The target is a DUF1573 domain-containing protein from Odoribacteraceae.

Target sequence: MYKIILSLLCILGYSCTAPKPDLVLSTSIYDFGILETNHIYKGAVIIKNAGKGVLKIQAVDPDCSCTDVSVTKKELSAGDTCLLKFIYNTHLKSGKYENYICITANTDSLVHILQINSLVDL

Starting nanobody, numbered sequentially along the chain: QVQLQESGGGLVQAGGSLRLSCAASGRTDSIASYGWFRKAPGKEREFVAAILLRFDKAYYADSVKGRFAFSRDNAKNTVYLQMNSLKPEDTAVYYCVAQSAKTYYSFSEENFDYWGQGTQVTVSS

In silico complex, binder last:
């Protein structure tokens, strides 16, 4: 019945668009602030599917081996949320750092970036 | 300012290959990503491929995965798109694109600050 109704709307010239996911981060920049060297720090941001389609998280990649990254769900229904969790190791670090996490998903933009800031051993 | 100049487009039979080149000039130090978009007649402009320089990793639209390969020559300040197993649906104007380092948040077309003039790729059956 749903498929038949959608097909009839297309025949009548109405626009038929498949529902699309929309990945939204609670923040695009996460700031650890001032950290000590040779320690492990944990952070998280919220991923929300603000779209109408199912959001599929395909990969999460840090730009540094100093960061471990995971997600609490790989598929999000419309309006659902999950956590992007990361563990940041300040081993042998001193100074200002900007690190990045790349999230790949089934969105039109494909790639979504989180920036992580820290000031280590100041 | 950054200028992007595409080359390597042309006519090819289905199943064939082409290599697109994009030479970058100007203030290329600030570039965080190079990529390719395409515009086919009667279709909206769509993402094809891009590289994130910090990650040294290329990303591809599903429609071209496994057929297209992105590469770069740092000495020549040039990026390439190797297009293999070409199909008639790959016919489009291909645009080289770039975005600066401080605008990293997606491969949406509005995030790309610099656009080439485009090069025509035509795939015949």
């Amino acid at each position: 019945m749903y498929k038949i109704i959608l097909s009839l709307l297309c025949i009548l010239g109405y626009s038929c668009t498949a529902p699309k996911p929309d990945l939204v981060l609670s923040t695009s920049i996460y700031d650890f602030g001032i950290l000590e060297t040779n320690h492990i720090y944990k952070g998280a941001v919220i991923i929300k599917n603000a779209g109408k389609g199912v959001l599929k998280i395909q990969a999460v990649d840090p730009d540094c081996s100093c960061t471990d990254v995971s997600v609490t769900k790989k598929e999000l229904s419309a309006g659902d949320t999950c956590l992007l969790k990361f563990i940041y190791n300040t081993h042998l670090k001193s100074g200002k750092y900007e690190n990045y996490i790349c999230i790949t998903a089934n969105t039109d933009s494909l790639v979504h970036i989180l920036q992580i800031n820290s000031l280590v051993d100041l | 300012q950054v200028q992007l100049q595409e080359s390597g487009g042309g006519l090819v039979q289905a199943g064939g290959s082409l290599r697109l080149s994009c030479a970058a000039s100007g203030r290329t130090d600030s570039i965080a990503s190079y990529g390719w978009f395409r515009k086919a007649p009667g279709k909206e402009r769509e993402f094809v491929a891009a590289i994130l320089l910090r990650f040294d990793k290329a990303y591809y639209a599903d429609s071209v995965k496994g057929r297209f390969a992105f590469s770069r020559d740092n000495a020549k300040n040039t990026v390439y798109l190797q297009m293999n197993s070409l199909k008639p649906e790959d016919t489009a104007v291909y645009y080289c694109v770039a975005q600066s380092a401080k605008t990293y948040y997606s491969f949406s077309e509005e995030n790309f600050d610099y656009w080439g003039q485009g090069t025509q790729v035509t795939v015949s059956s």

All structures and changes in binding described here are computational predictions rather than experimental observations.

The first mutant changes the binder's phenylalanine 55 to tryptophan in CDR2, with tyrosine 104 to methionine and phenylalanine 107 to leucine in CDR3, and is a better predicted binder than the starting design. Phe55 lies against the target's Pro62, Asp63, Tyr100, Ile101, Cys102 and Ile113. Tryptophan covers the same patch, extends to Asp61 and hydrogen bonds to the target backbone at Asp61 and Pro62. Met104 rests on the target's Tyr100 and Ile113, which tyrosine only grazes, while Leu107 keeps the contact with Val111 but gives up Leu110 and a backbone hydrogen bond to Ser109. The edits cannot be credited separately here, and all are carried forward as the baseline, the design against which later mutants are compared.

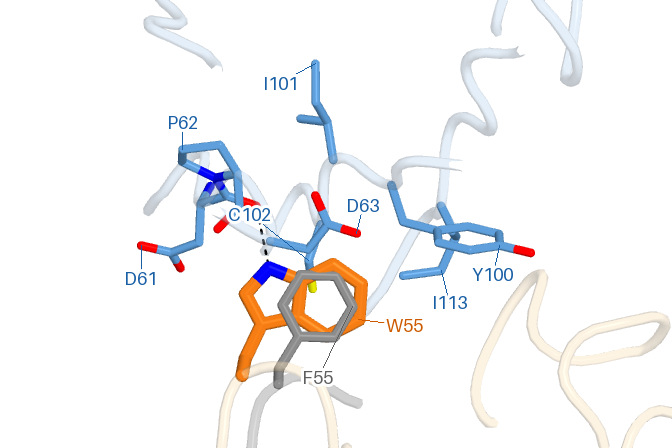
Phenylalanine 55 to tryptophan beside the target's Asp61, Pro62, Tyr100 and Ile113, with the old side chain gray, the new one orange and target residues blue. Here and below, any dashes link polar atoms that lie close in one sampled model; the text counts only contacts that most of the models share.

Reverting the binder's tryptophan 55 to phenylalanine is predicted to weaken binding. The hydrogen bonds to the target backbone disappear, and the binder's Met104 loses its hold on the target's Tyr100 and Ile113. This isolates the value of tryptophan, which probably lies in combining a broad ring surface with an NH donor that phenylalanine lacks.

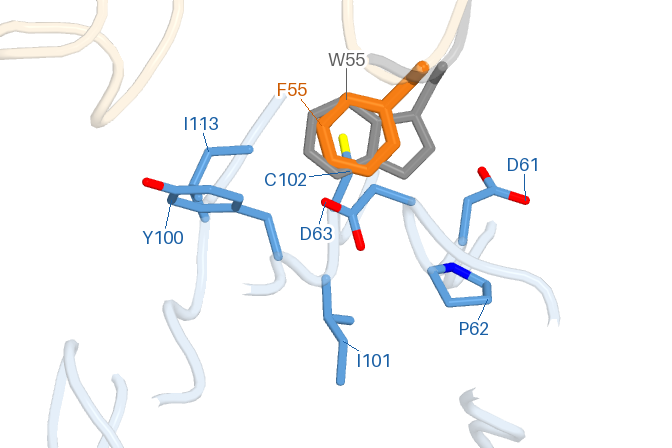
Tryptophan 55 to phenylalanine, with the target's Asp61, Pro62, Tyr100 and Cys102.

When tryptophan 55 to phenylalanine is paired with threonine 103 to leucine in the binder's CDR3, predicted affinity decreases. Phenylalanine here touches the same target residues as tryptophan but makes no hydrogen bonds, suggesting that coverage alone is insufficient. Neither side chain at 103 engages the target consistently, and the binder's Tyr105 loses a backbone hydrogen bond to the target's Ile113.

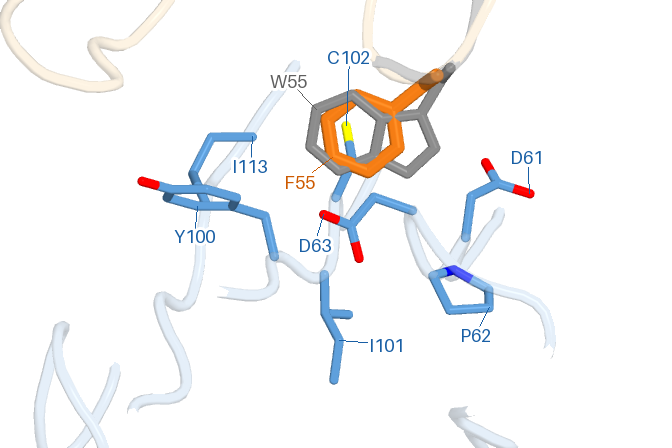
Tryptophan 55 to phenylalanine amid the target's Asp61 to Asp63 and Tyr100 to Cys102.

Changing the binder's leucine 107 to tyrosine gives a much poorer predicted binder. Leucine sits against the target's Val111, whereas the mutant cannot be placed reliably on the target. Since the starting design accommodates phenylalanine here, the difficulty may be a polar hydroxyl on a hydrophobic surface, rather than the ring itself.

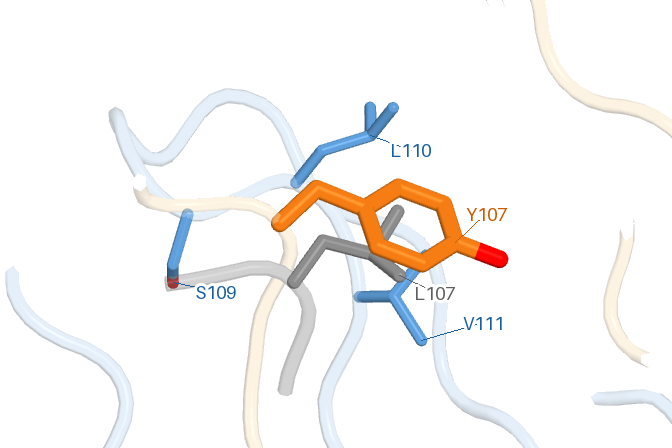
Leucine 107 to tyrosine near the target's Ser109, Leu110 and Val111.

Combining tryptophan 55 to phenylalanine, threonine 103 to leucine and methionine 104 to glutamine is expected to reduce affinity. The binder's residue 55 again loses its hydrogen bonds, and Leu103 merely brushes the target's Gln115. Gln104 finds no lasting partner to replace methionine's contacts with the target's Tyr100 and Ile113. Because the reversion at 55 is unfavorable alone, this says little about glutamine.

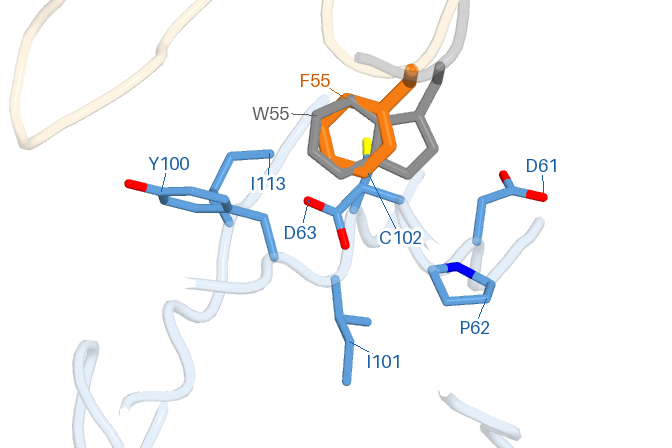
Tryptophan 55 to phenylalanine, shown with the target's Pro62, Asp63, Tyr100 and Ile113.

With methionine 104 to glutamine and leucine 107 to phenylalanine, the modelled interface improves. The binder's residue 104 leaves the target's Tyr100 and Ile113 to lie against Ser109 and His112, hydrogen bonding to Ser109, a polar setting that suits an amide. Residue 107 trades the target's Val111 for Leu110. CDR2 adjusts too: Trp55 bonds to the backbone of the target's Tyr100 instead of Pro62, Lys57 settles against Asp61, and Tyr59 gains a hydrogen bond to the target's Thr104. The gain belongs to the pair of edits, and this mutant becomes the baseline.

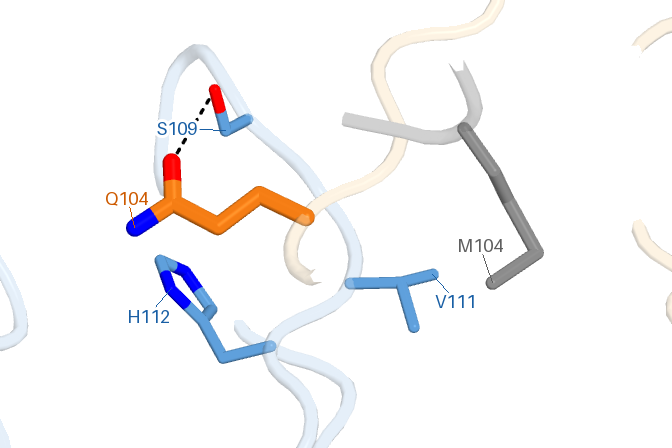
Methionine 104 to glutamine with the target's Ser109, Val111 and His112, the old binder superimposed on the new pose.

Predicted affinity decreases when the binder's glutamine 104 is changed to tyrosine. The ring turns to the target's Tyr100 and Ile113, abandoning Ser109 and His112, and the CDR2 hydrogen bonds to the target's Tyr100 and Thr104 are lost. With Trp55 and Phe107 present, glutamine therefore seems to support a better arrangement across both loops.

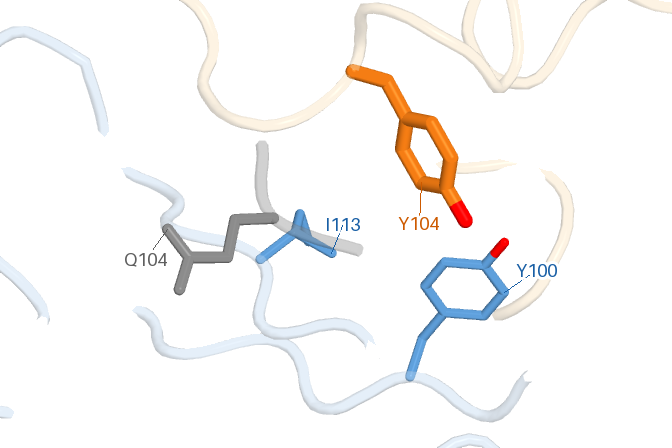
Glutamine 104 to tyrosine beside the target's Tyr100 and Ile113, with the old binder overlaid on the new pose.

Lysine 57 to arginine together with tyrosine 105 to phenylalanine is predicted to weaken binding greatly. The binder's Arg57 keeps the salt bridge to the target's Asp61 but not lysine's close fit against it. Tyr105 lies on the target's Val111 and Ile113 and forms main-chain hydrogen bonds with Leu110 and Val111, whereas Phe105 retains only the Ile113 contact. The binder's Gln104 also releases Ser109. Either edit could be responsible on this evidence.

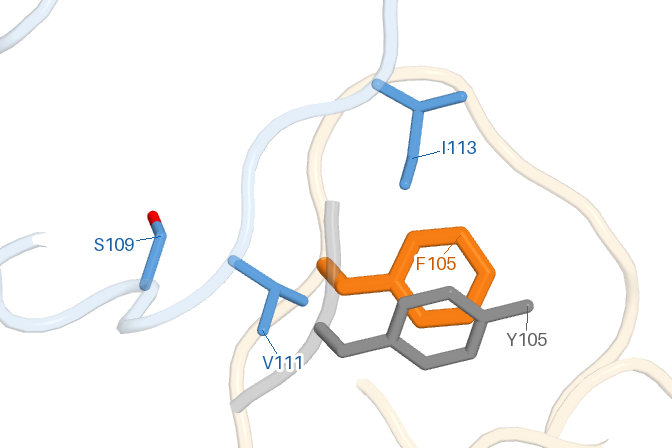
Tyrosine 105 to phenylalanine near the target's Ser109, Val111 and Ile113.

Tyrosine 105 to phenylalanine alone makes the modelled interface deteriorate sharply, so the arginine is not needed for a large loss. The ring still meets the target's Val111 and Ile113, but the main-chain bonds vanish, as do those from the binder's Trp55 and Tyr59 to the target's Tyr100 and Thr104. The missing hydroxyl has no evident bonding partner on the target, and the contacts do not explain why removing it costs so much.

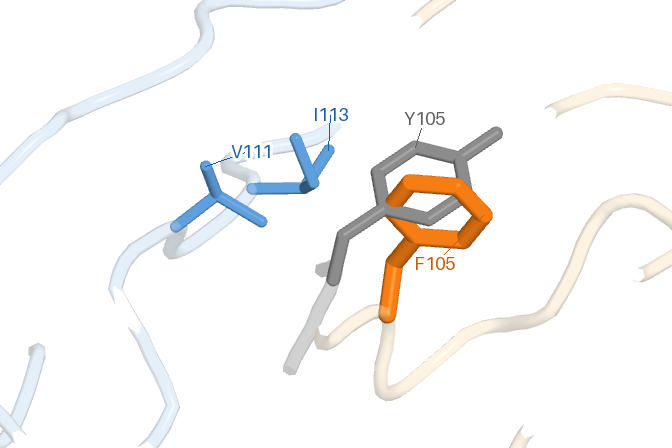
Tyrosine 105 to phenylalanine against the target's Val111 and Ile113, with the old binder aligned to the new pose.

A mutant carrying threonine 103 to methionine and tyrosine 105 to serine is a poorer predicted binder. In the baseline, the binder's Thr103 makes a main-chain hydrogen bond with the target's Ile113, but methionine stays out of contact. Serine only skims the target's Val111 and Ile113 and loses the backbone bonds made by tyrosine. Together the edits appear to loosen CDR3 from this target strand.

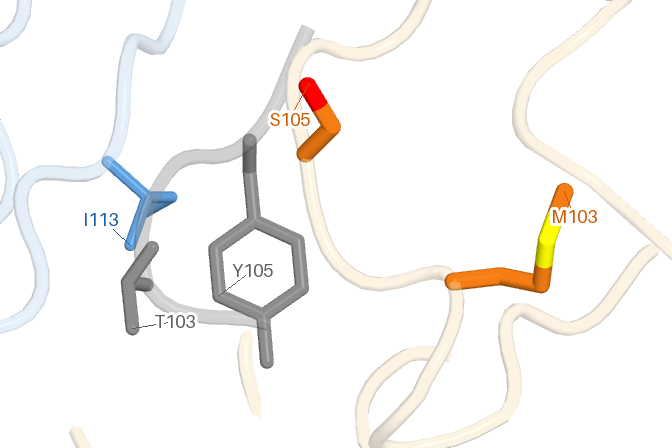
Threonine 103 to methionine and tyrosine 105 to serine near the target's Ile113, the old binder superimposed on the new pose.

Changing the binder's asparagine 111 to serine, in CDR3, is expected to enhance affinity. Neither residue makes a persistent contact with the target, although the binder's Phe107 now reaches the target's Val111 as well as Leu110. Any benefit is presumably indirect, perhaps through the shape of the loop. The edit is carried into the baseline.

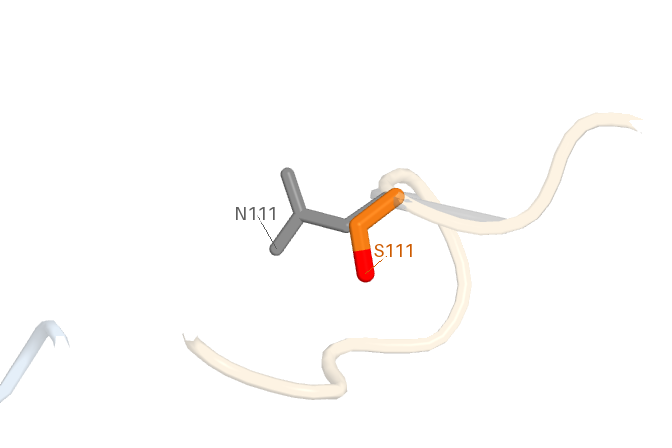
Asparagine 111 to serine, with no target residue near enough to be drawn.

Predicted affinity decreases steeply with leucine 52 to valine, lysine 57 to serine and tyrosine 59 to methionine, all in the binder's CDR2. In the baseline, Leu52 touches the target's Val111, Lys57 pairs with Asp61, and Tyr59 hydrogen bonds to Thr104 while lying over Leu110 and Val111. The edits shorten a hydrophobic side chain and remove a charge and an aromatic hydroxyl. No dependable pose emerges, and their separate costs are unknown.

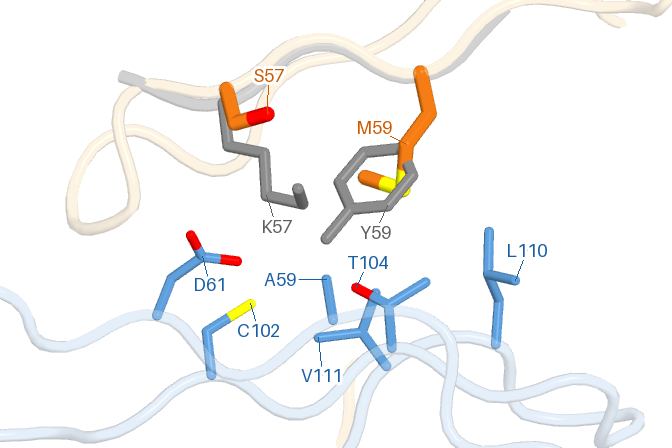
Lysine 57 to serine and tyrosine 59 to methionine, overlaid on the earlier pose with the target's Asp61, Thr104, Leu110 and Val111.

Tryptophan 55 to glycine, tyrosine 59 to leucine and glutamine 104 to phenylalanine together yield a far poorer predicted binder. Glycine removes the binder's broadest contact, and the other new side chains cannot hydrogen bond to the target's Thr104 and Ser109. These combined losses plausibly explain why the mutant has no well-defined position on the target.

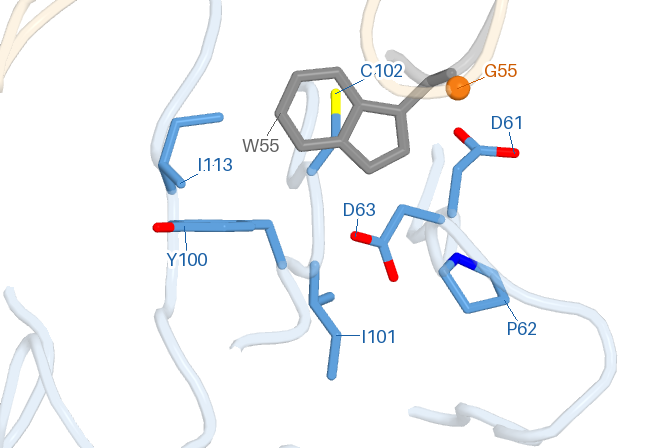
Tryptophan 55 to glycine, placed on the earlier pose among the target's Asp61, Pro62, Tyr100 and Ile113.

The binder's tryptophan 55 to methionine is predicted to weaken binding severely. Methionine still touches the target's Asp61, Pro62, Asp63 and Cys102, but loses Tyr100, Ile101, Ile113 and the hydrogen bonds. A new bond from the binder's Arg54 to the backbone of the target's Glu98 does not compensate. A slender, flexible hydrophobic chain apparently cannot substitute for the flat indole.

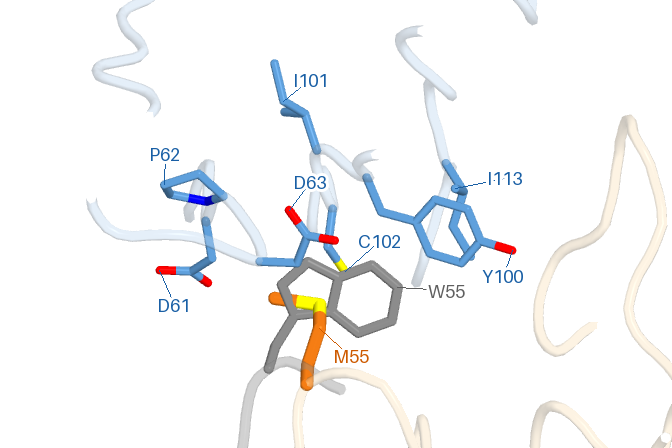
Tryptophan 55 to methionine with the target's Asp61, Tyr100, Ile101 and Ile113.

The modelled interface deteriorates markedly with leucine 52 to isoleucine, serine 106 to arginine and phenylalanine 107 to leucine. The binder's Leu52 and Phe107 both contact the target's Val111 in the baseline, and Ser106 lies at the fringe of Asp108, Ser109 and Leu110. The mutant's placement is too uncertain to read contacts from. Arginine might crowd that edge despite the nearby acid, or the hydrophobic edits might spoil the fit, although leucine at 107 is tolerated in an earlier baseline.

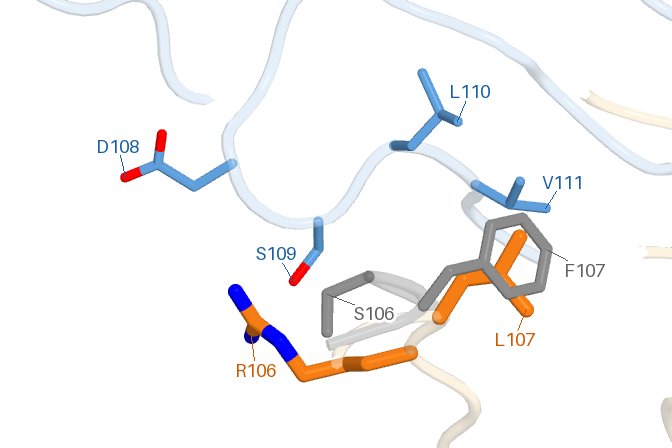
Serine 106 to arginine and phenylalanine 107 to leucine, superimposed on the earlier pose beside the target's Asp108 to Val111.

Changing the binder's tyrosine 105 to leucine is expected to reduce affinity. Leucine only grazes the target's Val111 and Ile113, and the main-chain bonds from binder residues 103 and 105 are lost, although Phe107 gains one to the target's Ser109. Tyrosine seems to keep CDR3 aligned on the strand. Ring size alone cannot be the reason, given the larger predicted loss with phenylalanine.

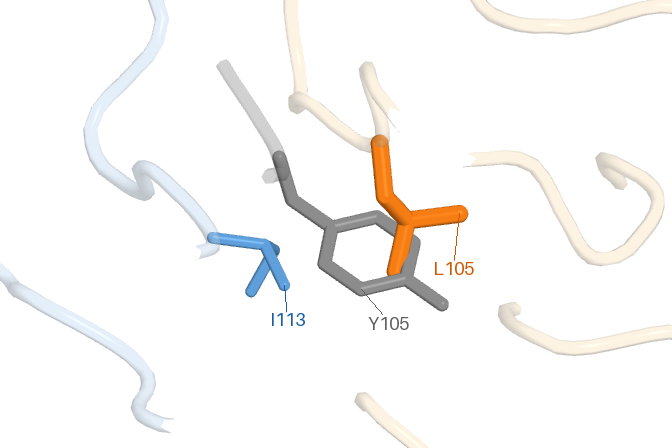
Tyrosine 105 to leucine beside the target's Ile113, with the old binder overlaid on the new pose.

With the binder's leucine 52 to glutamate, predicted affinity decreases drastically. Leucine rests against the target's Val111, while the mutant finds no convincing binding position. A carboxylate in this nonpolar setting would probably have to shed water without gaining a charged partner.

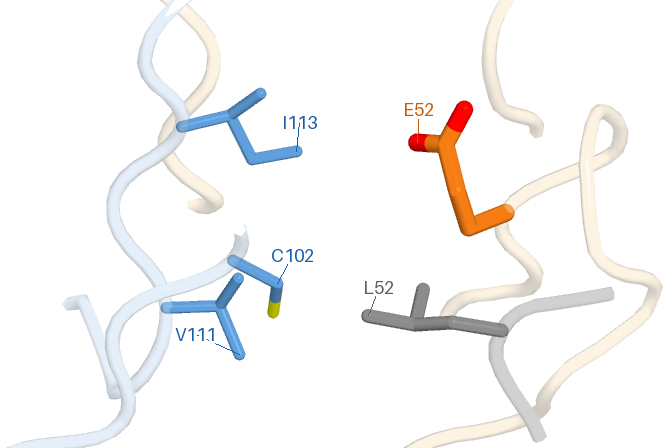
Leucine 52 to glutamate near the target's Cys102, Val111 and Ile113.

Arginine 54 to lysine, tyrosine 105 to arginine and glutamate 110 to alanine make a poorer predicted binder. The binder's Lys54 preserves the salt bridge with the target's Asp63 but loses arginine's contact with Tyr100. Arg105 leaves the target's Leu110 and Val111, bonding instead to the Ile113 backbone and Gln115, while binder residue 110 stays clear of the target in both forms. The whole nanobody moves, and Trp55 loses its contact with the target's Ile113 and its bond to Tyr100. The new polar contacts seem not to repay this displacement, and the baseline stands.

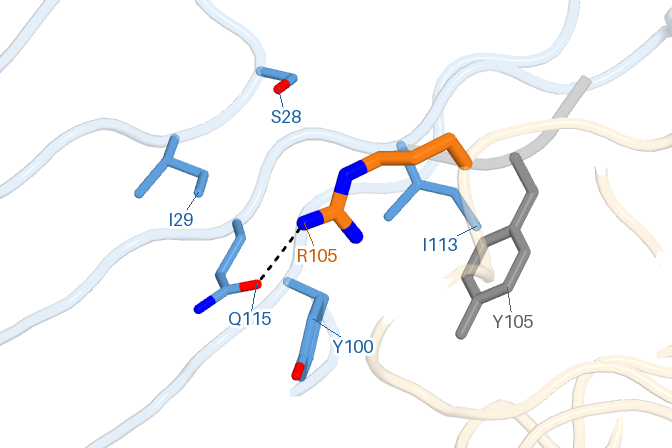
Tyrosine 105 to arginine with the target's Tyr100, Ile113 and Gln115, the old binder aligned to the new pose.

The best design overall carries phenylalanine 55 to tryptophan, tyrosine 104 to glutamine and asparagine 111 to serine. It is a far better predicted binder than the start, with a confidently modelled interface.

Final sequence: QVQLQESGGGLVQAGGSLRLSCAASGRTDSIASYGWFRKAPGKEREFVAAILLRWDKAYYADSVKGRFAFSRDNAKNTVYLQMNSLKPEDTAVYYCVAQSAKTQYSFSEESFDYWGQGTQVTVSS

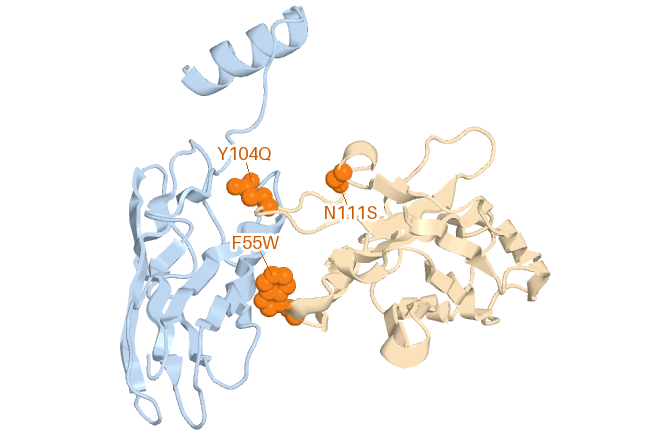
The final complex, with the target pale blue, the binder pale orange and side chains that differ from the start as orange spheres.

For this target, the predictions favor an interface shared between CDR2 and CDR3. CDR2 centers on tryptophan at 55, which spans the target's Pro62, Tyr100, Cys102 and Ile113 and hydrogen bonds to exposed backbone. Around it, a nonpolar leucine at 52 meets the target's Val111, Arg54 and Lys57 pair with Asp63 and Asp61, and Tyr59 bonds to Thr104, although 54, 57 and 59 are never varied alone. In CDR3, Thr103 and Tyr105 make main-chain bonds along the target's Leu110 to Ile113, glutamine at 104 supplies an amide for Ser109, and phenylalanine at 107 covers Leu110 and Val111. Serine at binder position 111 is favored without touching the target. The predictions argue against smaller side chains at 55, a negative charge at 52, tyrosine at 104 or 107, and replacing Tyr105, even with the closely similar phenylalanine.